Designing a minibinder against a bacterial Mrr domain protein

The target is a bacterial type IV restriction endonuclease Mrr domain-containing protein, or one domain of it.

Target sequence: MVSAIHDFFRERPHDFERCAASLARMLIPDIVGVDVTRPSRDGGRDAIGRMKIGRGHSAVLVDFALEAKCYGLGNSVGVREMSRLISRLRHRQFGILVTTSFVDSQAYREIKEDQHPIVVVSAIDIVDILKSHGHGDVDDVRRWLVTEFRNA

Starting binder: QNFTEEEAERFLEGAEKYEEAFLQDPELLASVLEIVVESDKLFEIVEYLAKHNEEFRKMLRRIIERLLERSPEHARLAAGFLFLVDAYDRANQ

A model of the two together, with the target as the first chain:
Amino acid sequence: MVSAIHDFFRERPHDFERCAASLARMLIPDIVGVDVTRPSRDGGRDAIGRMKIGRGHSAVLVDFALEAKCYGLGNSVGVREMSRLISRLRHRQFGILVTTSFVDSQAYREIKEDQHPIVVVSAIDIVDILKSHGHGDVDDVRRWLVTEFRNA
Amino acid sequence: QNFTEEEAERFLEGAEKYEEAFLQDPELLASVLEIVVESDKLFEIVEYLAKHNEEFRKMLRRIIERLLERSPEHARLAAGFLFLVDAYDRANQ
């Protein structure tokens, strides 16, 4: 399941940000939007979003940063990726990391110990999200990828 | 790796040259760190140096702690770099 996602974006890892935004919206229905089109200094893209807290006229919007890493399972997300996400939070209330791999034990421990406001969506979480949204096997996931993210 | 060893060495030399300016001018440091965090290449250089060069890591900690002390509005920017140096200090104990 996750390997199908990794394979689909292998030659286009910056395009994985759109997939990551969709997964985040599946996980957090109160996300009102994710902007994956912002340029970065090196020609990549910064992803940011907003989430609604509360209902009706008293609801507030909180900002978050989104980091997307399309790695194989042999390549974990580490201190480098997490430190950069923390620095990019700026005025935002929290961050979301989405990866087709996992966060290594050192980085994960330090995020928890220092109470950084980062939601981790790893390979295991992606499987759970997709299954709960009607994409129960690899063929369902492949159809979803082709339908939603094919550009050519 | 998006950089050469020569690029990392030039970055290190520049950081050493400007360390005192960063300590005296937190807004200058913040502007430079914003450029670093928005550049894949520059961020990889900083991470590489923090991981493999203890003297650079100590210098980075000094300028980051000064930034936190003097410019609370840059706290999140500083916290990410502090996370980086803390993680590599622990890994080397």
């Amino acid at each position: 399941m996750v390997s199908a996602i990794h394979d689909f974006f292998r030659e286009r890892p910056h395009d994985f940000e759109r997939c990551a935004a969709s997964l985040a919206r599946m996980l957090i229905p109160d996300i009102v939007g994710v902007d994956v089109t912002r340029p970065s200094r090196d020609g990549g893209r910064d992803a940011i979003g907003r989430m609604k807290i509360g209902r009706g006229h008293s609801a507030v919007l909180v900002d978050f940063a989104l980091e997307a890493k399309c790695y194989g399972l042999g390549n974990s997300v580490g201190v480098r990726e997490m430190s950069r996400l923390i620095s990019r939070l700026r005025h935002r209330q929290f961050g979301i990391l989405v990866t087709t791999s996992f966060v290594d034990s050192q980085a994960y421990r330090e995020i928890k110990e220092d109470q950084h406001p980062i939601v981790v969506v790893s390979a295991i979480d992606i499987v759970d999200i997709l299954k709960s949204h009607g994409h129960g096997d690899v063929d369902d996931v492949r159809r979803w990828l082709v339908t939603e993210f094919r550009n050519a | 790796q998006n950089f050469t060893e020569e690029e990392a060495e030039r970055f290190l030399e520049g950081a050493e040259k400007y360390e005192e300016a960063f300590l005296q001018d937190p807004e200058l440091l913040a502007s430079v760190l914003e450029i670093v965090v928005e550049s894949d290449k520059l961020f990889e250089i900083v991470e590489y140096l923090a991981k493999h060069n203890e003297e650079f890591r100590k210098m980075l900690r000094r300028i980051i702690e000064r930034l936190l002390e003097r410019s609370p509005e840059h706290a999140r920017l500083a916290a990410g770099f502090l996370f980086l140096v803390d993680a590599y200090d622990r890994a080397n104990q």

All structures and binding effects here, however plausible, are computed rather than measured.

Binder Arg76, in helix 5, lies against target Leu89 and Arg90 and hydrogen-bonds to the Arg92 backbone. What does R76A do?

Result: Predicted binding is essentially unchanged. Alanine loses the hydrogen bond but keeps the packing, suggesting that the long side chain is dispensable. The starting design remains the baseline.

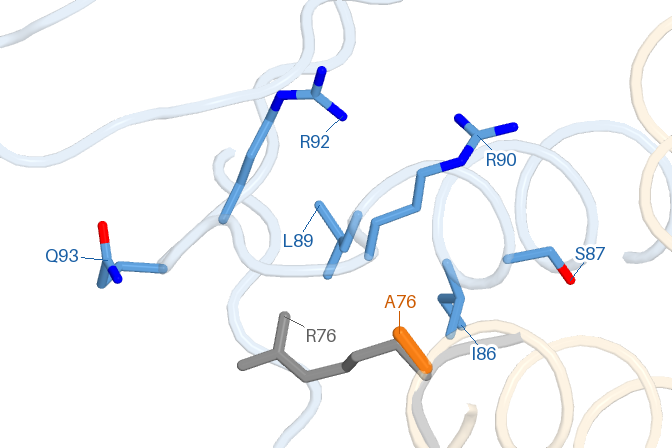
R76A near target Leu89, Arg90 and Arg92, with the old side chain gray, the new one orange and target residues blue. Throughout, dashed lines are the polar contacts of just the one model drawn; the description keeps to bonds found in a majority of the models.

In helix 5, binder Leu84 touches target Ser83, while Ala87 touches target Val79 and makes a backbone hydrogen bond to Gln106. How does L84M+A87M fare?

Result: Predicted affinity rises, and this variant becomes the baseline. Met84 adds target Val79, and Met87 rests against Val79, Gln106, Ala107 and Glu110. Flexible, nonpolar methionines probably cover this patch more fully, though their separate contributions are unknown.

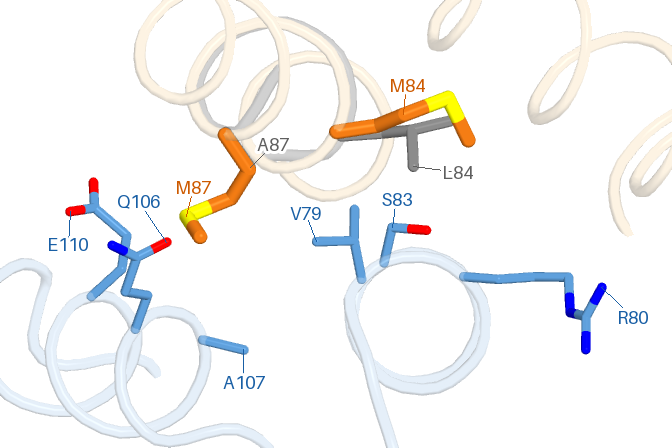
L84M+A87M with target Val79, Ser83, Gln106, Ala107 and Glu110.

Binder Leu68, in helix 4, has no lasting contact with the target. Does L68Y matter?

Result: The replacement is predicted to be helpful and is carried forward. Tyrosine also stays clear of the target, so contacts do not explain the gain; it may steady the binder's fold.

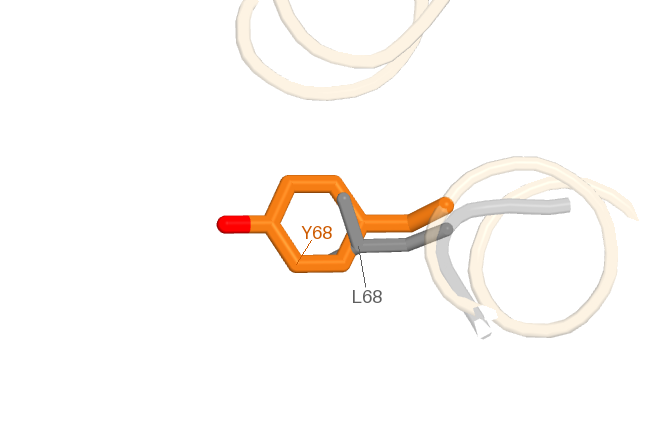
L68Y, with no target residue close enough to draw.

Binder Phe83, in helix 5, nestles among target Val79, Met82, Ser83, Ile86, Ala107, Glu110 and Ile111. What follows from F83L?

Result: Predicted affinity falls sharply. Leucine touches only target Glu110, apparently too small to fill the largely hydrophobic pocket that held the ring.

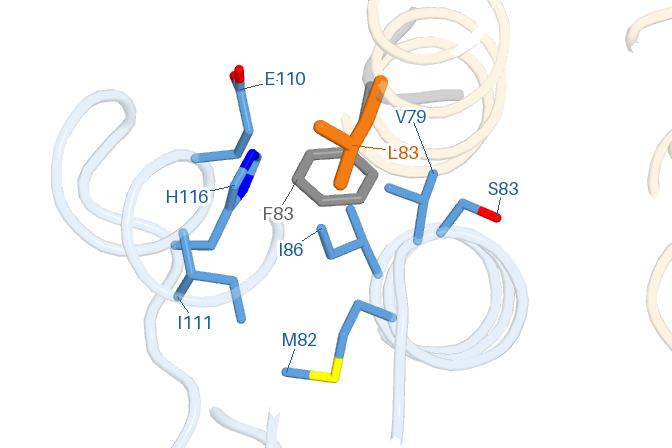
F83L with target Val79, Met82, Ile86, Glu110 and Ile111.

Binder Gly80, also in helix 5, just grazes target Ser83, Ile86 and Ser87. What is the effect of G80Y?

Result: The variant scores far below the baseline, and no reliable bound arrangement emerges. The helix probably lies too close to the target here to admit a ring.

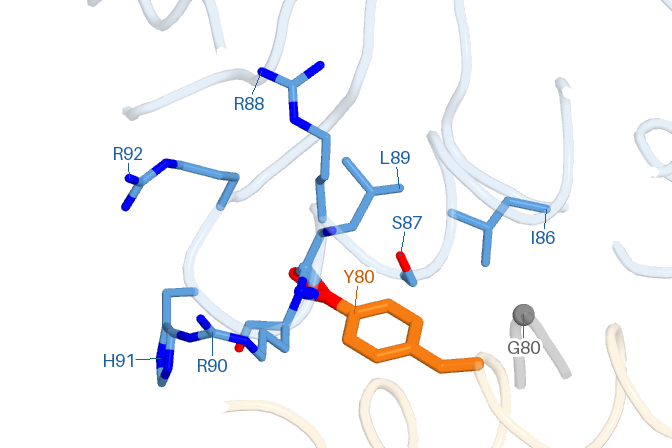
G80Y with target Ile86, Ser87 and Arg88.

Binder Glu38, in helix 2, meets target Arg41 through packing and a backbone hydrogen bond, forms a salt bridge with Arg90 and sits near the like-charged Asp46. How does E38Q compare?

Result: It is predicted to be harmless but no real gain, so the baseline stands. Glutamine keeps the target Arg41 contacts, and losing both an attraction and a repulsion may even out.

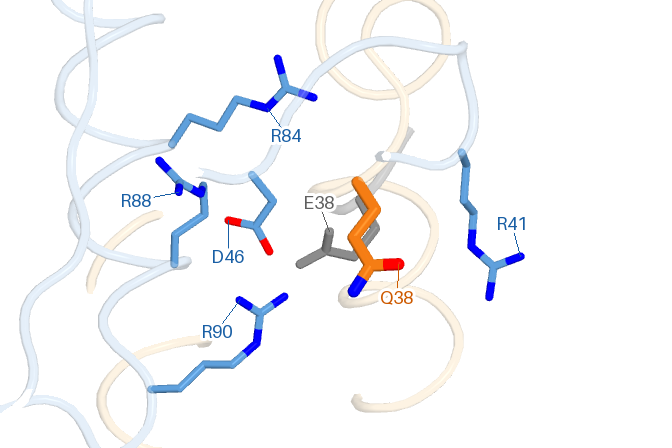
E38Q with target Arg41, Asp46 and Arg90.

In helix 3, binder Glu44 only brushes target Arg80, while Glu47 rests against it. What does E44N+E47N bring?

Result: Predicted binding is improved, and both replacements join the baseline. Asn44 hydrogen-bonds to target Arg80, and Asn47 keeps the packing. A short, well-placed amide may suit this arginine better than a longer acid, but neither replacement is tested alone.

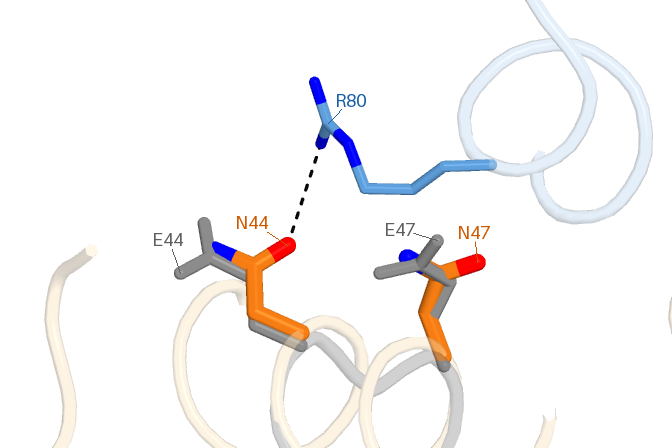
E44N+E47N beside target Arg80.

Binder Tyr18, in helix 1, makes no persistent target contact, and Asn47 leans on target Arg80. What happens with Y18G+N47D?

Result: The pair is disfavored by the calculation. Asp47 still touches target Arg80, but binder Glu38 and Ser39 lose hydrogen bonds to target Arg41 and Asp42. Glycine may loosen helix 1, though this variant cannot assign the blame.

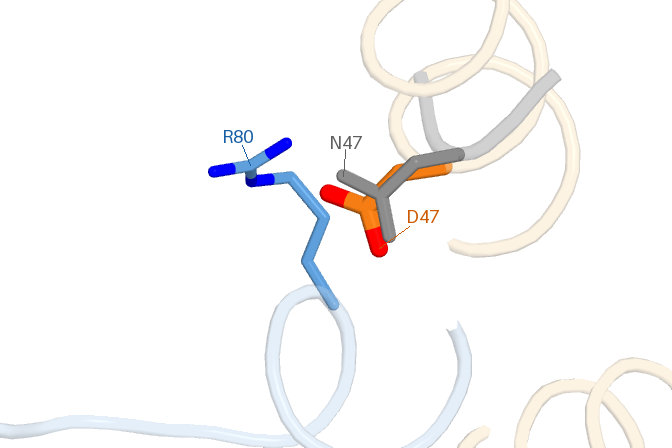
The N47D replacement beside target Arg80.

Binder Glu38 contacts target Arg41 near Asp46, and Arg76 contacts target Leu89, Arg90 and Arg92. Where does E38D+R76A land?

Result: It scores about level with the baseline and is not kept. Asp38 gains a salt bridge with target Arg90 but loses the backbone bond to Arg41, while Ala76 again retains its packing. Both positions appear tolerant.

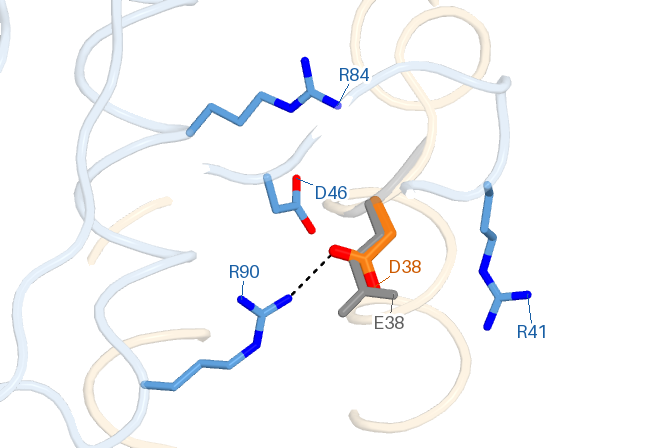
The E38D replacement with target Arg41, Asp46 and Arg90.

Binder Phe43, in helix 3, lies across target Arg80, Ser83 and Arg84, and Phe83 occupies the pocket lined by target Met82 and Ile86. What about F43Y+F83M?

Result: Predicted binding is reduced. Tyr43 hydrogen-bonds to the target backbone at Arg80 and Arg84 but leaves Ser83, and Met83 touches only target Ala107 and Glu110. A poorly filled pocket is a plausible cause, although tyrosine may contribute.

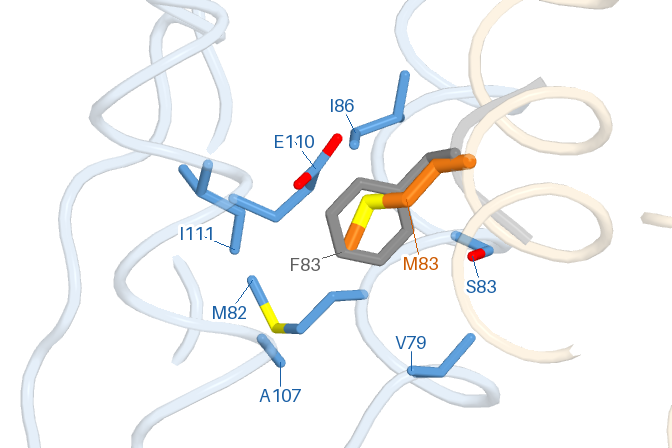
The F83M replacement with target Met82, Ile86, Ala107 and Glu110.

In helix 5, binder Phe81 scarcely reaches target Ser87, while Phe83 sits in its pocket. How does F81W+F83M perform?

Result: The calculation strongly disfavors it. Trp81 makes a backbone hydrogen bond to target Ser87, and Met83 keeps much of the pocket but misses Ala107 and Ile111. Binder Glu38, Phe43 and Arg76 also lose contacts, so the bulkier tryptophan may shift the fit while methionine substitutes imperfectly for a ring.

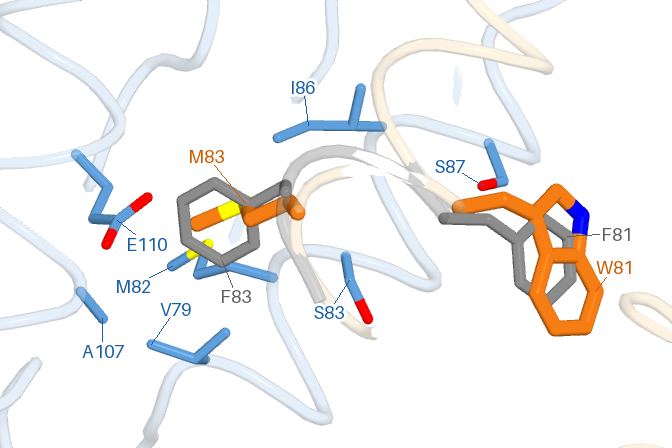
F81W+F83M with target Val79, Met82, Ile86 and Ser87.

Binder Tyr68 lies away from the target, and Met87 covers target Val79, Gln106 and Glu110. What does Y68L+M87A, restoring the starting residues, do?

Result: The variant scores below the baseline. Ala87 regains its backbone bond to target Gln106 but loses Glu110. Since Tyr68 was favored alone, its removal could explain the drop without any contribution from Met87.

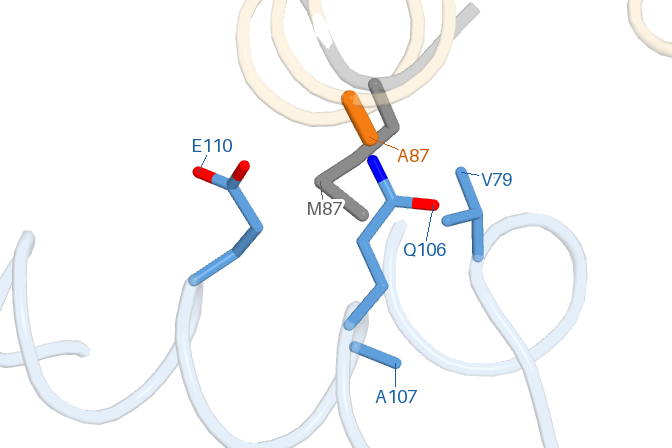
The M87A replacement with target Val79, Gln106 and Glu110.

Binder Gly80 skims target Ser83, Ile86 and Ser87. What is the outcome of G80T?

Result: It is predicted to be harmful, though less so than tyrosine. Threonine touches target Ser83 and Ser87 and hydrogen-bonds to the Ser87 backbone, but binder Ile35 and Glu38 lose contacts with target Arg41. Even a modest side chain seems to disturb the seating.

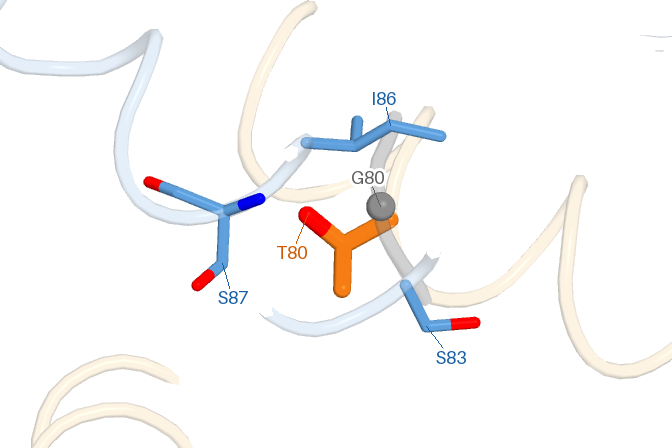
G80T with target Ser83, Ile86 and Ser87.

Binder Asn47 touches target Arg80, and Arg76 meets target Leu89, Arg90 and Arg92. How does N47D+R76V compare?

Result: Predicted affinity hardly moves, and the baseline stays. Both new residues preserve the packing, though valine lacks the bond to target Arg92. Aspartate seems acceptable here, which points toward Y18G as the cause of the earlier Y18G+N47D loss.

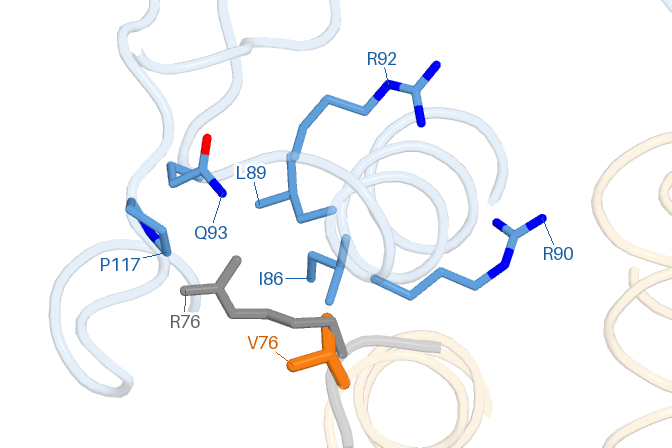
The R76V replacement with target Leu89, Arg90 and Arg92.

Binder Ile35, in helix 2, rests on target Arg41, and Met84 touches target Val79 and Ser83. What does I35R+M84L do?

Result: Predicted affinity falls. Arg35 still touches target Arg41 but brings a like charge beside it, while Leu84 loses target Val79. Repulsion, thinner packing or both could be responsible.

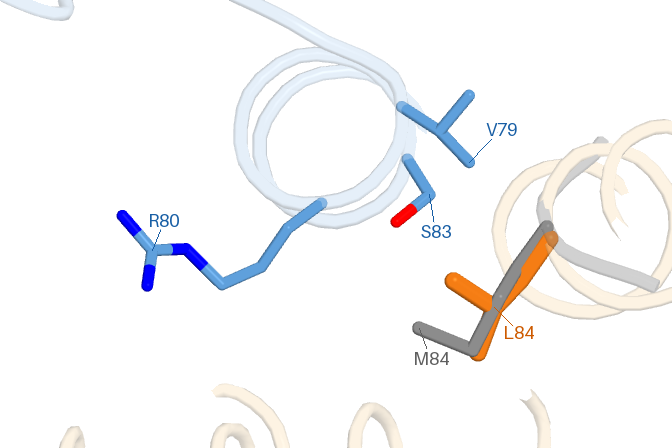
The M84L replacement with target Val79, Arg80 and Ser83.

The best design carries E44N+E47N+L68Y+L84M+A87M and scores far above the start, with a confidently predicted interface.

Final binder: QNFTEEEAERFLEGAEKYEEAFLQDPELLASVLEIVVESDKLFNIVNYLAKHNEEFRKMLRRIIERLYERSPEHARLAAGFLFMVDMYDRANQ

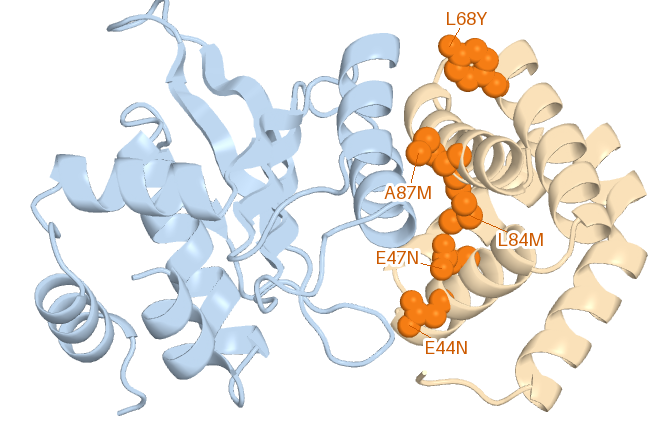
The final complex, with the target pale blue, the binder pale orange and side chains changed from the start as orange spheres.

The predictions favor a helix 5 that sits close to the target, with phenylalanine at binder position 83 filling the pocket of target Val79, Met82, Ile86 and Ile111, and glycine at position 80 leaving room. They favor methionines at binder positions 84 and 87 over target Val79, and asparagines at 44 and 47 beside target Arg80, each supported as a pair. Tyrosine at binder position 68 is preferred despite making no steady contact.

Binder positions 38, 47 and 76 tolerate the alternatives tried. The calculations argue against a smaller residue at binder position 83 or added bulk at 80. Less certainly, since these replacements come only in pairs, they favor keeping binder Tyr18, Phe43 and Phe81, and avoiding a positive charge at position 35 beside target Arg41.